# Reading an interface on RlpA, one mutation at a time

## The target and its site

Our target is RlpA from Myroides, a probable endolytic peptidoglycan transglycosylase, which is an enzyme that cuts the sugar strands of the bacterial cell wall. The sequence shown here may be one domain of it.

Target sequence: MKSNYSIKYYFIVIILTLFLGSCSSVKNGQYTSKGNYKSNVRASYYHKKFNGKRTASGEKFHNSGMTAAHKSLPFNTKVKVTNVSNKKSVKVRINDRGPFVKGREIDLSKKAFMKLADHKGEGLLQVDIKIIK

The site brings together several parts of the chain. There is an N-terminal helix with Phe19 on it, a stretch around His47, Lys49 and Phe50, a strand running from Lys53 into Thr55 and on to Gly58, and a loop from Asp96 to Phe100. It mixes exposed aromatic rings with a good deal of positive charge, while Asp96 and Asp107 supply negative charge.

The binder is a 64-residue minibinder that meets this surface with two helices.

Starting design: MSPLEELLERLEEALNDFIKAAEKAIKEGRSEEKLEEFELSLERFIAYYVAAIEKIEKELAEAQ

Backbone model:
């Protein structure tokens, strides 16, 4: 019989459930069935020099496209990105990798970024990210 | 040319651009423009590297 994994996983799950259920759900606004993939993270946009070059998925990048870069979400994942301060949202598709700078979670096309921003001079936004697939 | 080969070509180009940008920063002195070029080329190299690894791992898994 090779089922010892099931007992260990049930035990681990029970411990984690007791621990998480008492403390963490209030502090962080943790993900639920309709919760965010990430909350209050930083977004920026692509440099103009990248227009017309290939993304990591092989597509040509267009600043007018509704696309984004993410470190690890599968290519073609669709996400809703919401600006925390003004509640504006856009939907973008992941077709590139990055950013690789600590504290930046997603880089948007210029069009997507400008739909979220209040001011043209903003280079960074605080956003929530929800996977919509 | 296969999608992996195209990605490897872009990775090679990005590596060369990164090396060139790094050499400029070391030999010609630092400026805000040279630092920006270095950072952009480094990010591009990493993006293609990550994608290449993902593709290779996927193809190896499918070959079983």
């Amino acid at each position: 019989m090779k089922s010892n994994y099931s007992i260990k996983y049930y035990f681990i799950v029970i411990i984690l459930t007791l621990f998480l259920g008492s403390c963490s759900s209030v502090k962080n606004g943790q993900y639920t069935s309709k919760g965010n993939y990430k909350s209050n993270v930083r977004a920026s946009y692509y440099h103009k020099k990248f227009n017309g070059k290939r993304t990591a998925s092989g597509e040509k990048f267009h600043n007018s496209g509704m696309t984004a870069a993410h470190k690890s979400l599968p290519f073609n994942t669709k996400v809703k990105v919401t600006n925390v301060s003004n509640k504006k949202s856009v939907k973008v598709r992941i077709n590139d990798r990055g950013p690789f700078v600590k504290g930046r979670e997603i880089d948007l096309s210029k069009k997507a970024f400008m739909k979220l921003a209040d001011h043209k001079g903003e280079g960074l936004l605080q956003v929530d990210i929800k996977i919509i697939k | 040319m296969s999608p992996l080969e195209e990605l490897l070509e872009r990775l090679e180009e990005a590596l060369n651009d990164f090396i060139k940008a790094a050499e400029k920063a070391i030999k010609e002195g630092r400026s805000e423009e040279k630092l920006e070029e270095f950072e952009l080329s480094l990010e591009r190299f990493i993006a293609y590297y990550v994608a290449a690894i993902e593709k290779i791992e996927k193809e190896l898994a499918e070959a079983q």

In the starting pose, most contacts come from the binder's second helix. Its Ile46 and Val50 pack on the target's Phe100, Glu54 forms a salt bridge with Arg97, and Tyr48 hydrogen-bonds to the backbone of Arg54. From the first helix, Arg10 lies against Arg54, like charge facing like. All the poses and outcomes that follow are computed; none is measured.

## The loop at Arg97 and Phe100

Trial 1 is Ile46Met, in the middle of the second helix. The mutant ranks better than the starting design and becomes the incumbent. Both side chains pack on the target's Phe100, and with Met46 in place the neighboring Glu43 packs there too. A likely reason is that methionine is more flexible than isoleucine, which branches right beside the backbone, and so fits more easily against the ring.

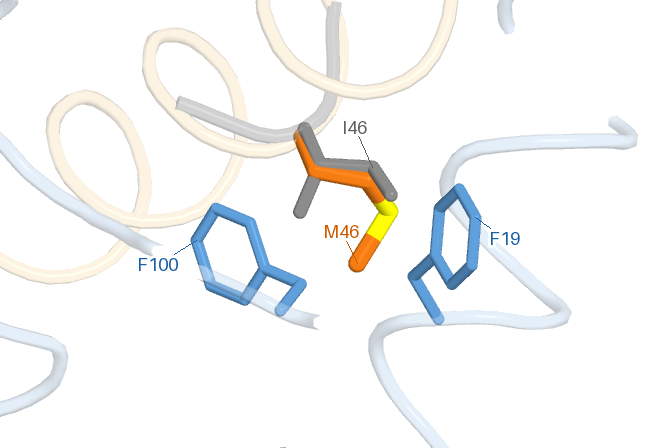
Ile46Met, with the old side chain gray, the new one orange and the target's Phe19 and Phe100 blue, the old binder laid onto the new pose. Here and below, any dashes link polar atoms that lie close in one sampled model; the text goes by what most predictions agree on, which may be fewer bonds.

Trial 2 is Glu43Arg, one turn earlier on the same helix. Predicted affinity decreases, and the incumbent stays. Glu43 hydrogen-bonds to the backbone of Phe100 and packs on its ring. Arg43 gives that up, packing instead on Phe50, hydrogen-bonding to the backbone of Arg97 and forming a salt bridge with Asp107. On paper that is a fair exchange, so the contacts do not explain the loss.

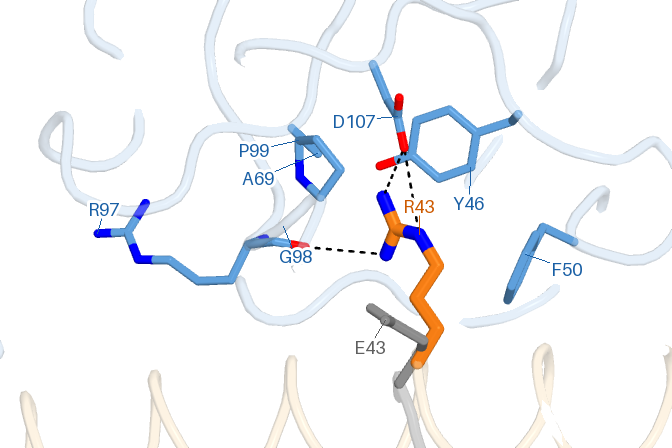
Glu43Arg, with the target's Tyr46, Phe50, Ala69, Arg97, Gly98, Pro99 and Asp107.

Trial 3 is Ala47Ser, at a small residue facing Arg97. By the score it is neutral, and the incumbent is kept. Ala47 packs on Arg97; Ser47 does the same and adds a hydrogen bond to that residue's backbone. Perhaps the new bond only repays the cost of taking a polar group out of water.

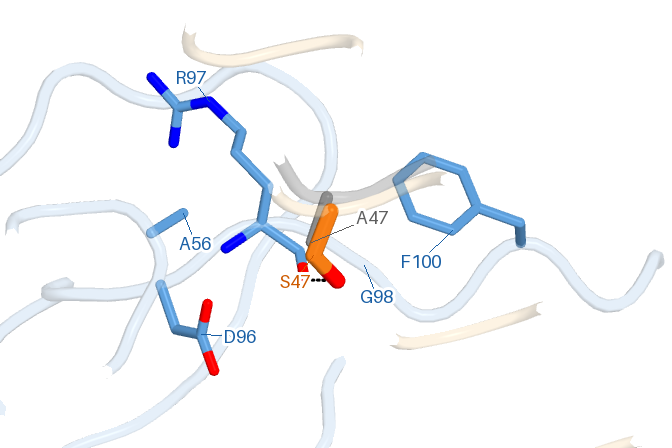
Ala47Ser, with the target's Ala56, Asp96, Arg97, Gly98 and Phe100.

## The strand from Arg54 to Gly58, and its neighbors

Trial 4 makes two mutations together, Arg10Trp on the first helix and Tyr48Phe on the second. The pair is superior by the score and is the new incumbent. Arg10 sits against the like-charged Arg54, whereas Trp10 packs on Arg54 and Gly58. Tyr48 loses its hydrogen bond to the backbone of Arg54, but Phe48 packs across Arg54, Thr55 and Ala56. Removing a charge clash and adding aromatic surface may both help; this trial cannot divide the credit.

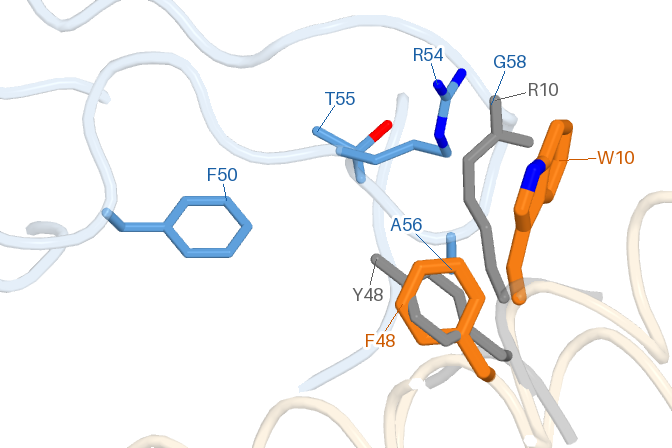
Arg10Trp and Tyr48Phe, with the target's Phe50, Arg54, Thr55, Ala56 and Gly58.

Trial 5 is Glu54Arg, further along the second helix. It ranks worse, so the incumbent holds its place. The binder's Glu54 packs on the target's Arg97 and forms a salt bridge with it. The replacement arginine loses both contacts and packs on Ser72, while a salt bridge between the binder's Glu36 and Lys49 also disappears. The simplest inference is charge: a positive side chain cannot pair with Arg97.

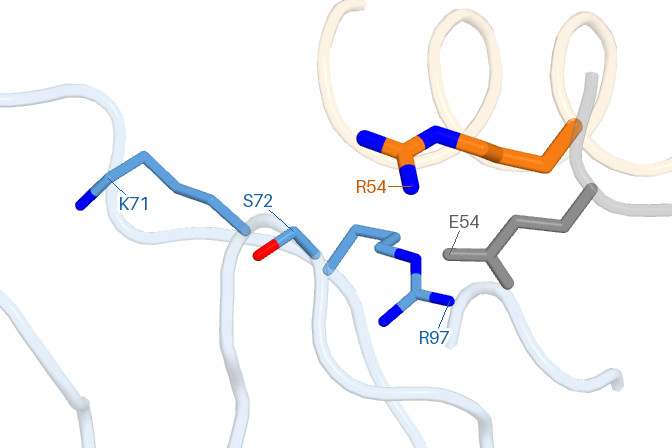
Glu54Arg, with the target's Lys71, Ser72 and Arg97.

Trial 6 combines Ala25Leu, on the first helix, with Glu43Arg, now in the background of Trp10 and Phe48. The double mutant is computed to be favorable and is carried forward. Position 25 has no steady target contact before or after. Glu43 again gives up its contacts with Phe100, while Arg43 packs on Phe50, hydrogen-bonds to the backbone of Arg97 and forms salt bridges with both Asp96 and Asp107. The pose shifts as well: Glu37 pairs with Lys49, Leu40 packs on Phe50, and Arg44 trades its salt bridge with Asp96 for packing on Lys53. Arginine's charge suits the two aspartates, but Leu25, the shifted pose and the changed background could each matter.

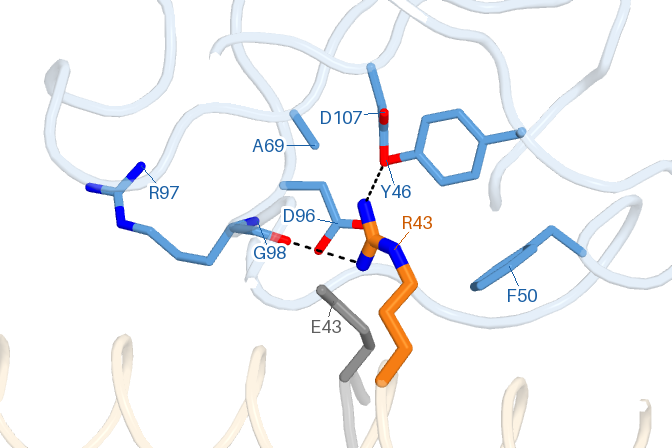
Glu43Arg from the double mutant, with the target's Tyr46, Phe50, Ala69, Asp96, Arg97, Gly98 and Asp107.

Trial 7 is Ala47Ser in this new background. Predicted affinity is essentially unchanged, and the incumbent remains. As before, serine keeps the packing on Arg97 and adds a hydrogen bond to its backbone; Arg43 also comes to pack on Phe100. The extra contacts bring no visible gain, which fits a small polar group paying as much as it earns.

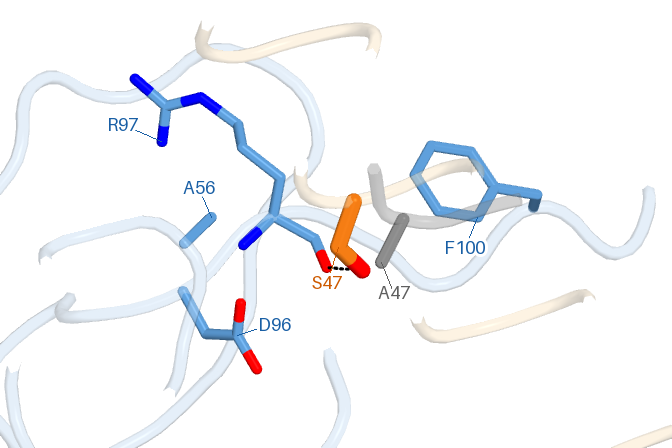
Ala47Ser, with the target's Ala56, Asp96, Arg97 and Phe100.

## The N-terminal helix of the target

Trial 8 is Ile53Lys, where the second helix passes the target's own helix. It ranks about level with the incumbent, which stays. Ile53 packs on Phe19; the binder's new lysine has no steady contact, and the salt bridge from Glu37 to Lys49 is lost too. Apparently the packing on Phe19 contributes little to the prediction.

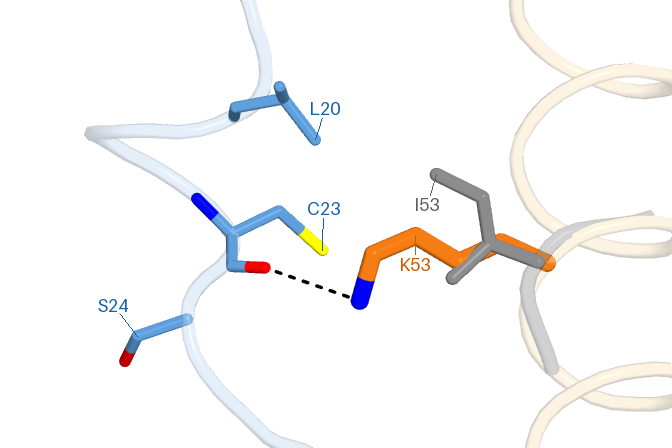
Ile53Lys, with the target's Leu20, Cys23 and Ser24, the old binder laid onto the new pose.

Trial 9 is Lys55Gln, two residues further on. The score barely notices, and the incumbent is unchanged. Neither side chain touches the target steadily, so there is little for the mutation to alter. The contact between Ile53 and Phe19 drops out, again at no clear cost.

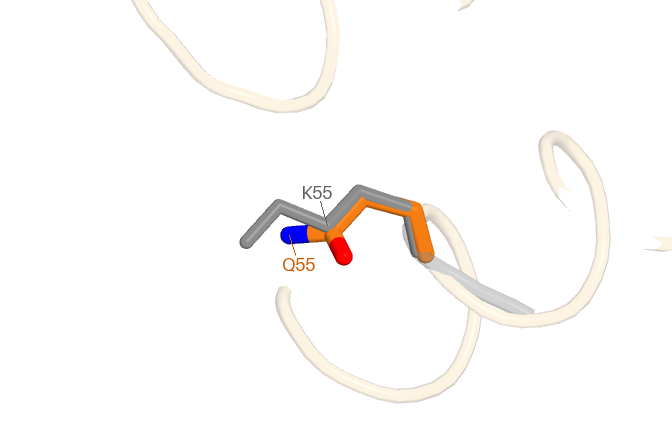
Lys55Gln, with no target residue close enough to be drawn.

## Phe100 and Arg97 in the new background

Trial 10 pairs Met46Leu with Ala47Ser. Together they are neutral by the score, and the incumbent is retained. Leu46 packs on Phe100 just as Met46 does, and Ser47 packs on Arg97 while hydrogen-bonding to its backbone. One flexible greasy side chain seems to serve as well as another against the ring.

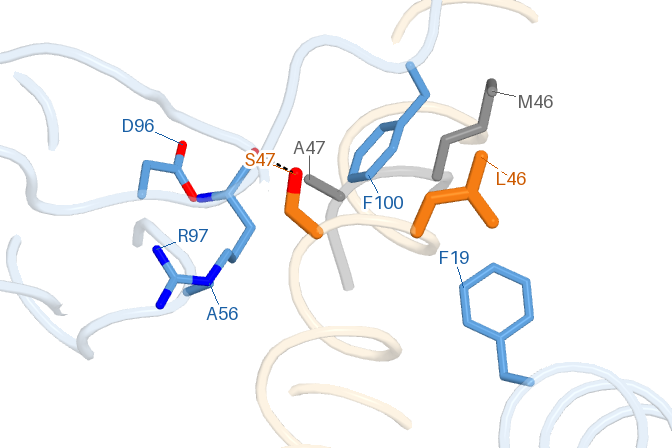
Met46Leu and Ala47Ser, with the target's Phe19, Ala56, Asp96, Arg97 and Phe100.

Trial 11 joins Ala22Gly, on the first helix, to Ala47Ser. Predicted affinity neither rises nor falls appreciably, so the incumbent goes on. Position 22 lacks a steady target contact with either residue. Ser47 makes its familiar hydrogen bond to the backbone of Arg97 and keeps the packing, Arg43 gains packing on Phe100, and Ile53 lets go of Phe19. Glycine usually loosens a helix, but no penalty shows here.

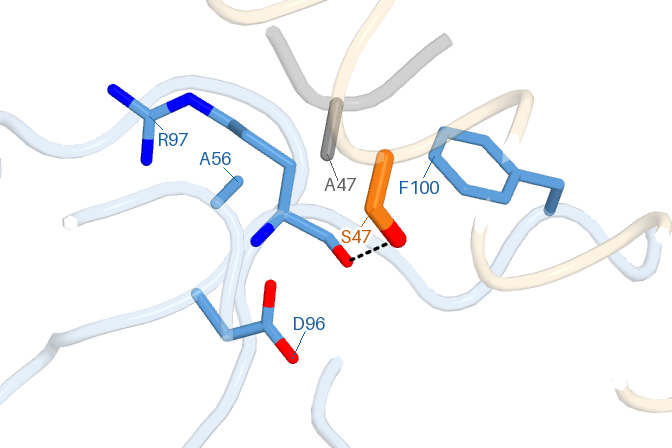
Ala47Ser from the double mutant, with the target's Ala56, Asp96, Arg97 and Phe100.

Trial 12 is Met46Leu alone. It comes out even with the incumbent, which is not replaced. The packing on Phe100 is there before and after. Both side chains are nonpolar and similar in size, which probably accounts for the tie.

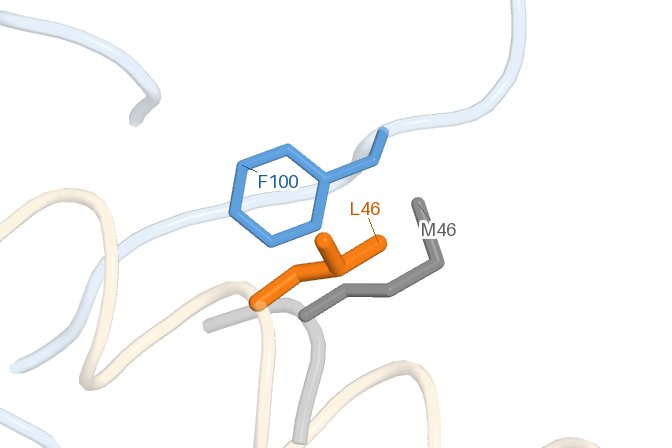
Met46Leu, with the target's Phe100.

## The outer reaches of the two helices

Trial 13 is Leu8Trp, near the start of the first helix. The mutant is inferior by the score and is set aside. Leu8 has no steady contact with the target, while Trp8 packs on Ile12. A new contact accompanies a poorer prediction, and the contacts do not say why; tryptophan's bulk may be hard to accommodate.

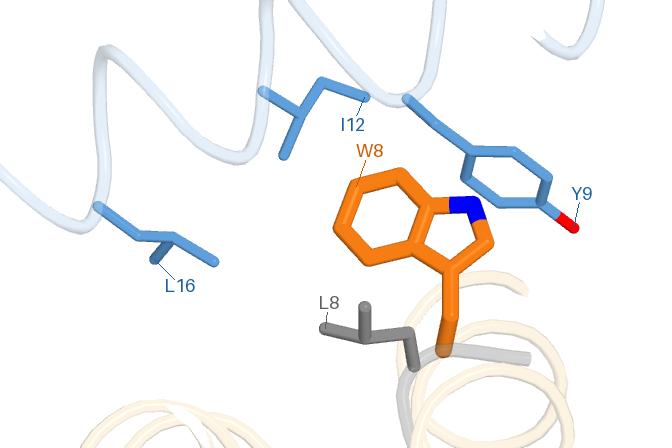
Leu8Trp, with the target's Tyr9, Ile12 and Leu16.

Trial 14 is Ile56Leu, late in the second helix. The change is computed to be neither favorable nor unfavorable, and the incumbent stands. Ile56 only grazes Leu16, and Leu56 has no steady contact. The salt bridge from Glu37 to Lys49 and the packing of Ile53 on Phe19 both go as well, so none of these seems to carry much weight.

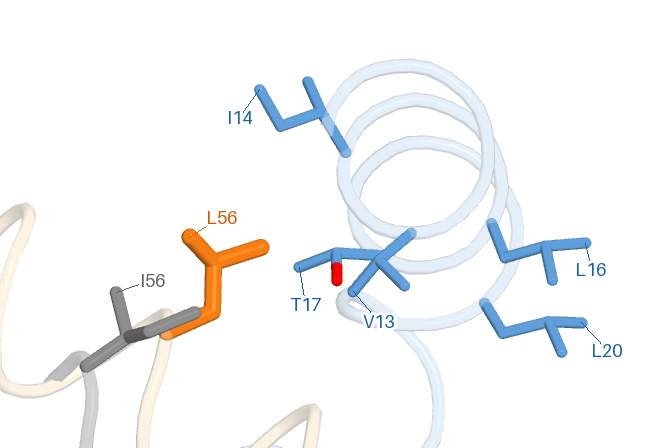
Ile56Leu, with the target's Val13, Ile14, Leu16, Thr17 and Leu20.

Trial 15 is Lys20Ser, on the first helix. It ranks about the same, and the incumbent persists. Neither lysine nor serine reaches the target steadily, and the only listed loss is Ile53 against Phe19. A position this detached offers little to gain or lose.

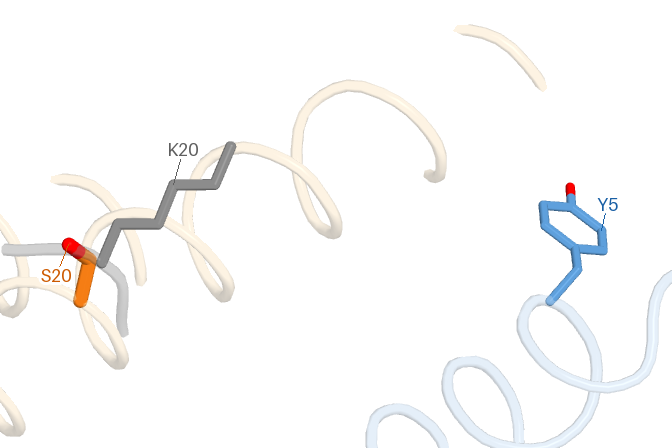
Lys20Ser, with the target's Tyr5.

## Across the strand and the Phe100 loop

Trial 16 makes Trp10Arg and Phe48Tyr together, restoring the starting residues at both positions. Predicted affinity decreases sharply, and the incumbent stays. Trp10 packs on Arg54 and Gly58, but Arg10 makes only passing contact with them. Tyr48 hydrogen-bonds to the backbone of Arg54 and Thr55 and still packs on Thr55 and Ala56, yet it no longer packs on Arg54. The pose shifts and Ile53 leaves Phe19. Lost aromatic packing and a returning like charge are the likely causes, shared in unknown proportion.

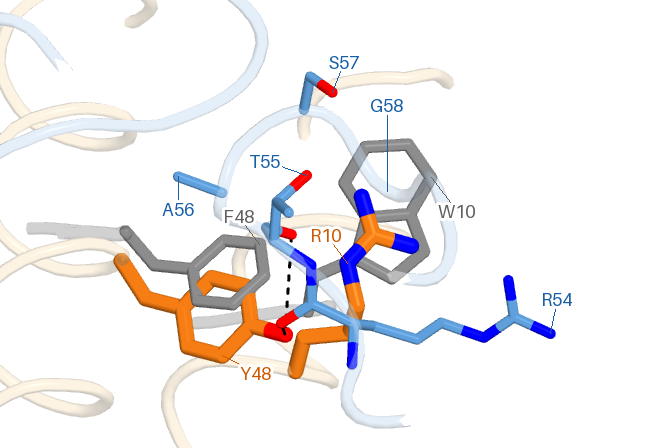
Trp10Arg and Phe48Tyr, with the target's Arg54, Thr55, Ala56, Ser57 and Gly58.

Trial 17 combines Leu8Gln with Met46Ser. The pair ranks far worse and is not carried forward. Gln8 gains packing on Tyr9, and Ser46 still packs on Phe100. Serine is smaller and more polar than methionine, so it probably covers the ring less well, but the share due to Gln8 is unknown.

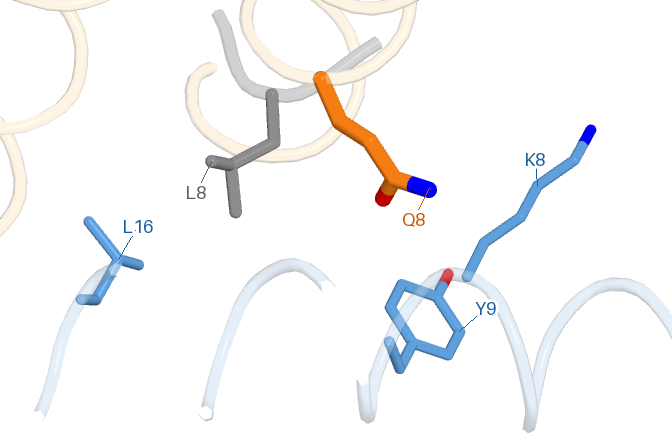
Leu8Gln from the double mutant, with the target's Lys8, Tyr9 and Leu16.

Trial 18 is Phe48Ala on its own. It is computed to be strongly unfavorable, and the incumbent remains. Phe48 packs on Arg54, Thr55 and Ala56; Ala48 has no steady contact. The pose shifts, with Trp10 leaving Gly58 to pack on Thr55 and Ala56, and Ala51 leaving Phe75 for Ala56. The plain inference is that alanine is too small to replace the ring.

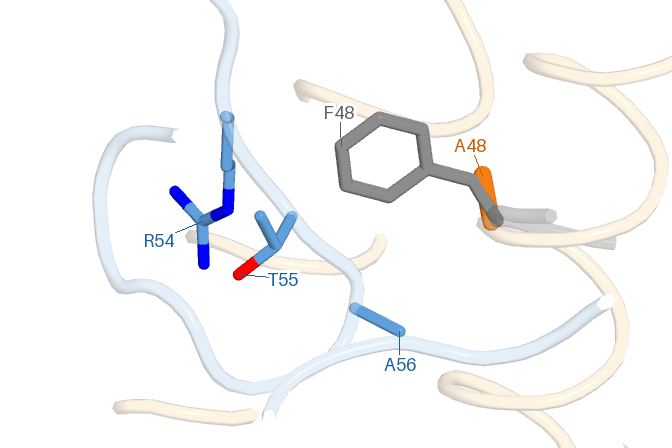
Phe48Ala, with the target's Arg54, Thr55 and Ala56.

## What this target wants from a binder

The best design overall is the one from trial 6, carrying Arg10Trp, Ala25Leu, Glu43Arg, Ile46Met and Tyr48Phe. It ranks far better than the starting design, and its predicted interface is confident.

Final design: MSPLEELLEWLEEALNDFIKAAEKLIKEGRSEEKLEEFELSLRRFMAFYVAAIEKIEKELAEAQ

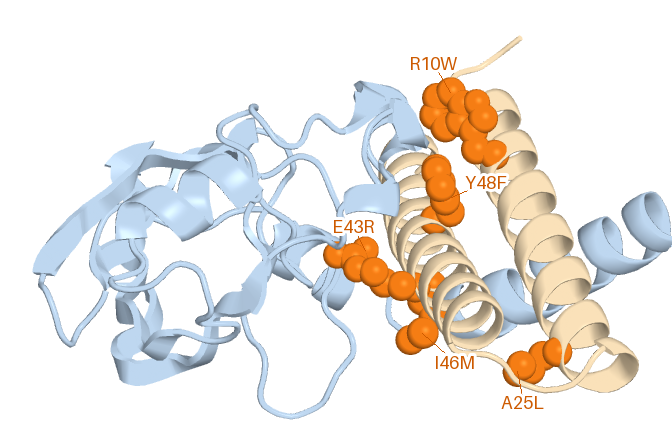
The whole final complex, target pale blue and binder pale orange, with the side chains that differ from the start as orange spheres.

The predictions favor a large aromatic side chain at position 48, against Arg54, Thr55 and Ala56; cutting it back to alanine is costly by itself. They also favor tryptophan at position 10 together with Phe48, though neither has been separated from its partner when compared with the original residues. Against Phe100, position 46 wants a flexible nonpolar side chain: methionine and leucine rank alike, and methionine ranks above isoleucine. Serine there looks poor, but it was seen only alongside Leu8Gln.

Position 54 wants a negative charge to meet Arg97, and arginine there is best avoided. Position 43 is less settled, since arginine ranks worse in the early background and better later, when it arrives with Leu25. Position 47 accepts alanine or serine equally.

Leucine is the safer choice at position 8, even without a steady contact. Positions 53, 55 and 56 tolerate the changes seen here, so packing on Phe19 looks optional. The broader lesson is to weigh contacts, not count them: several new ones in these trials come with no predicted gain, and a few with a loss.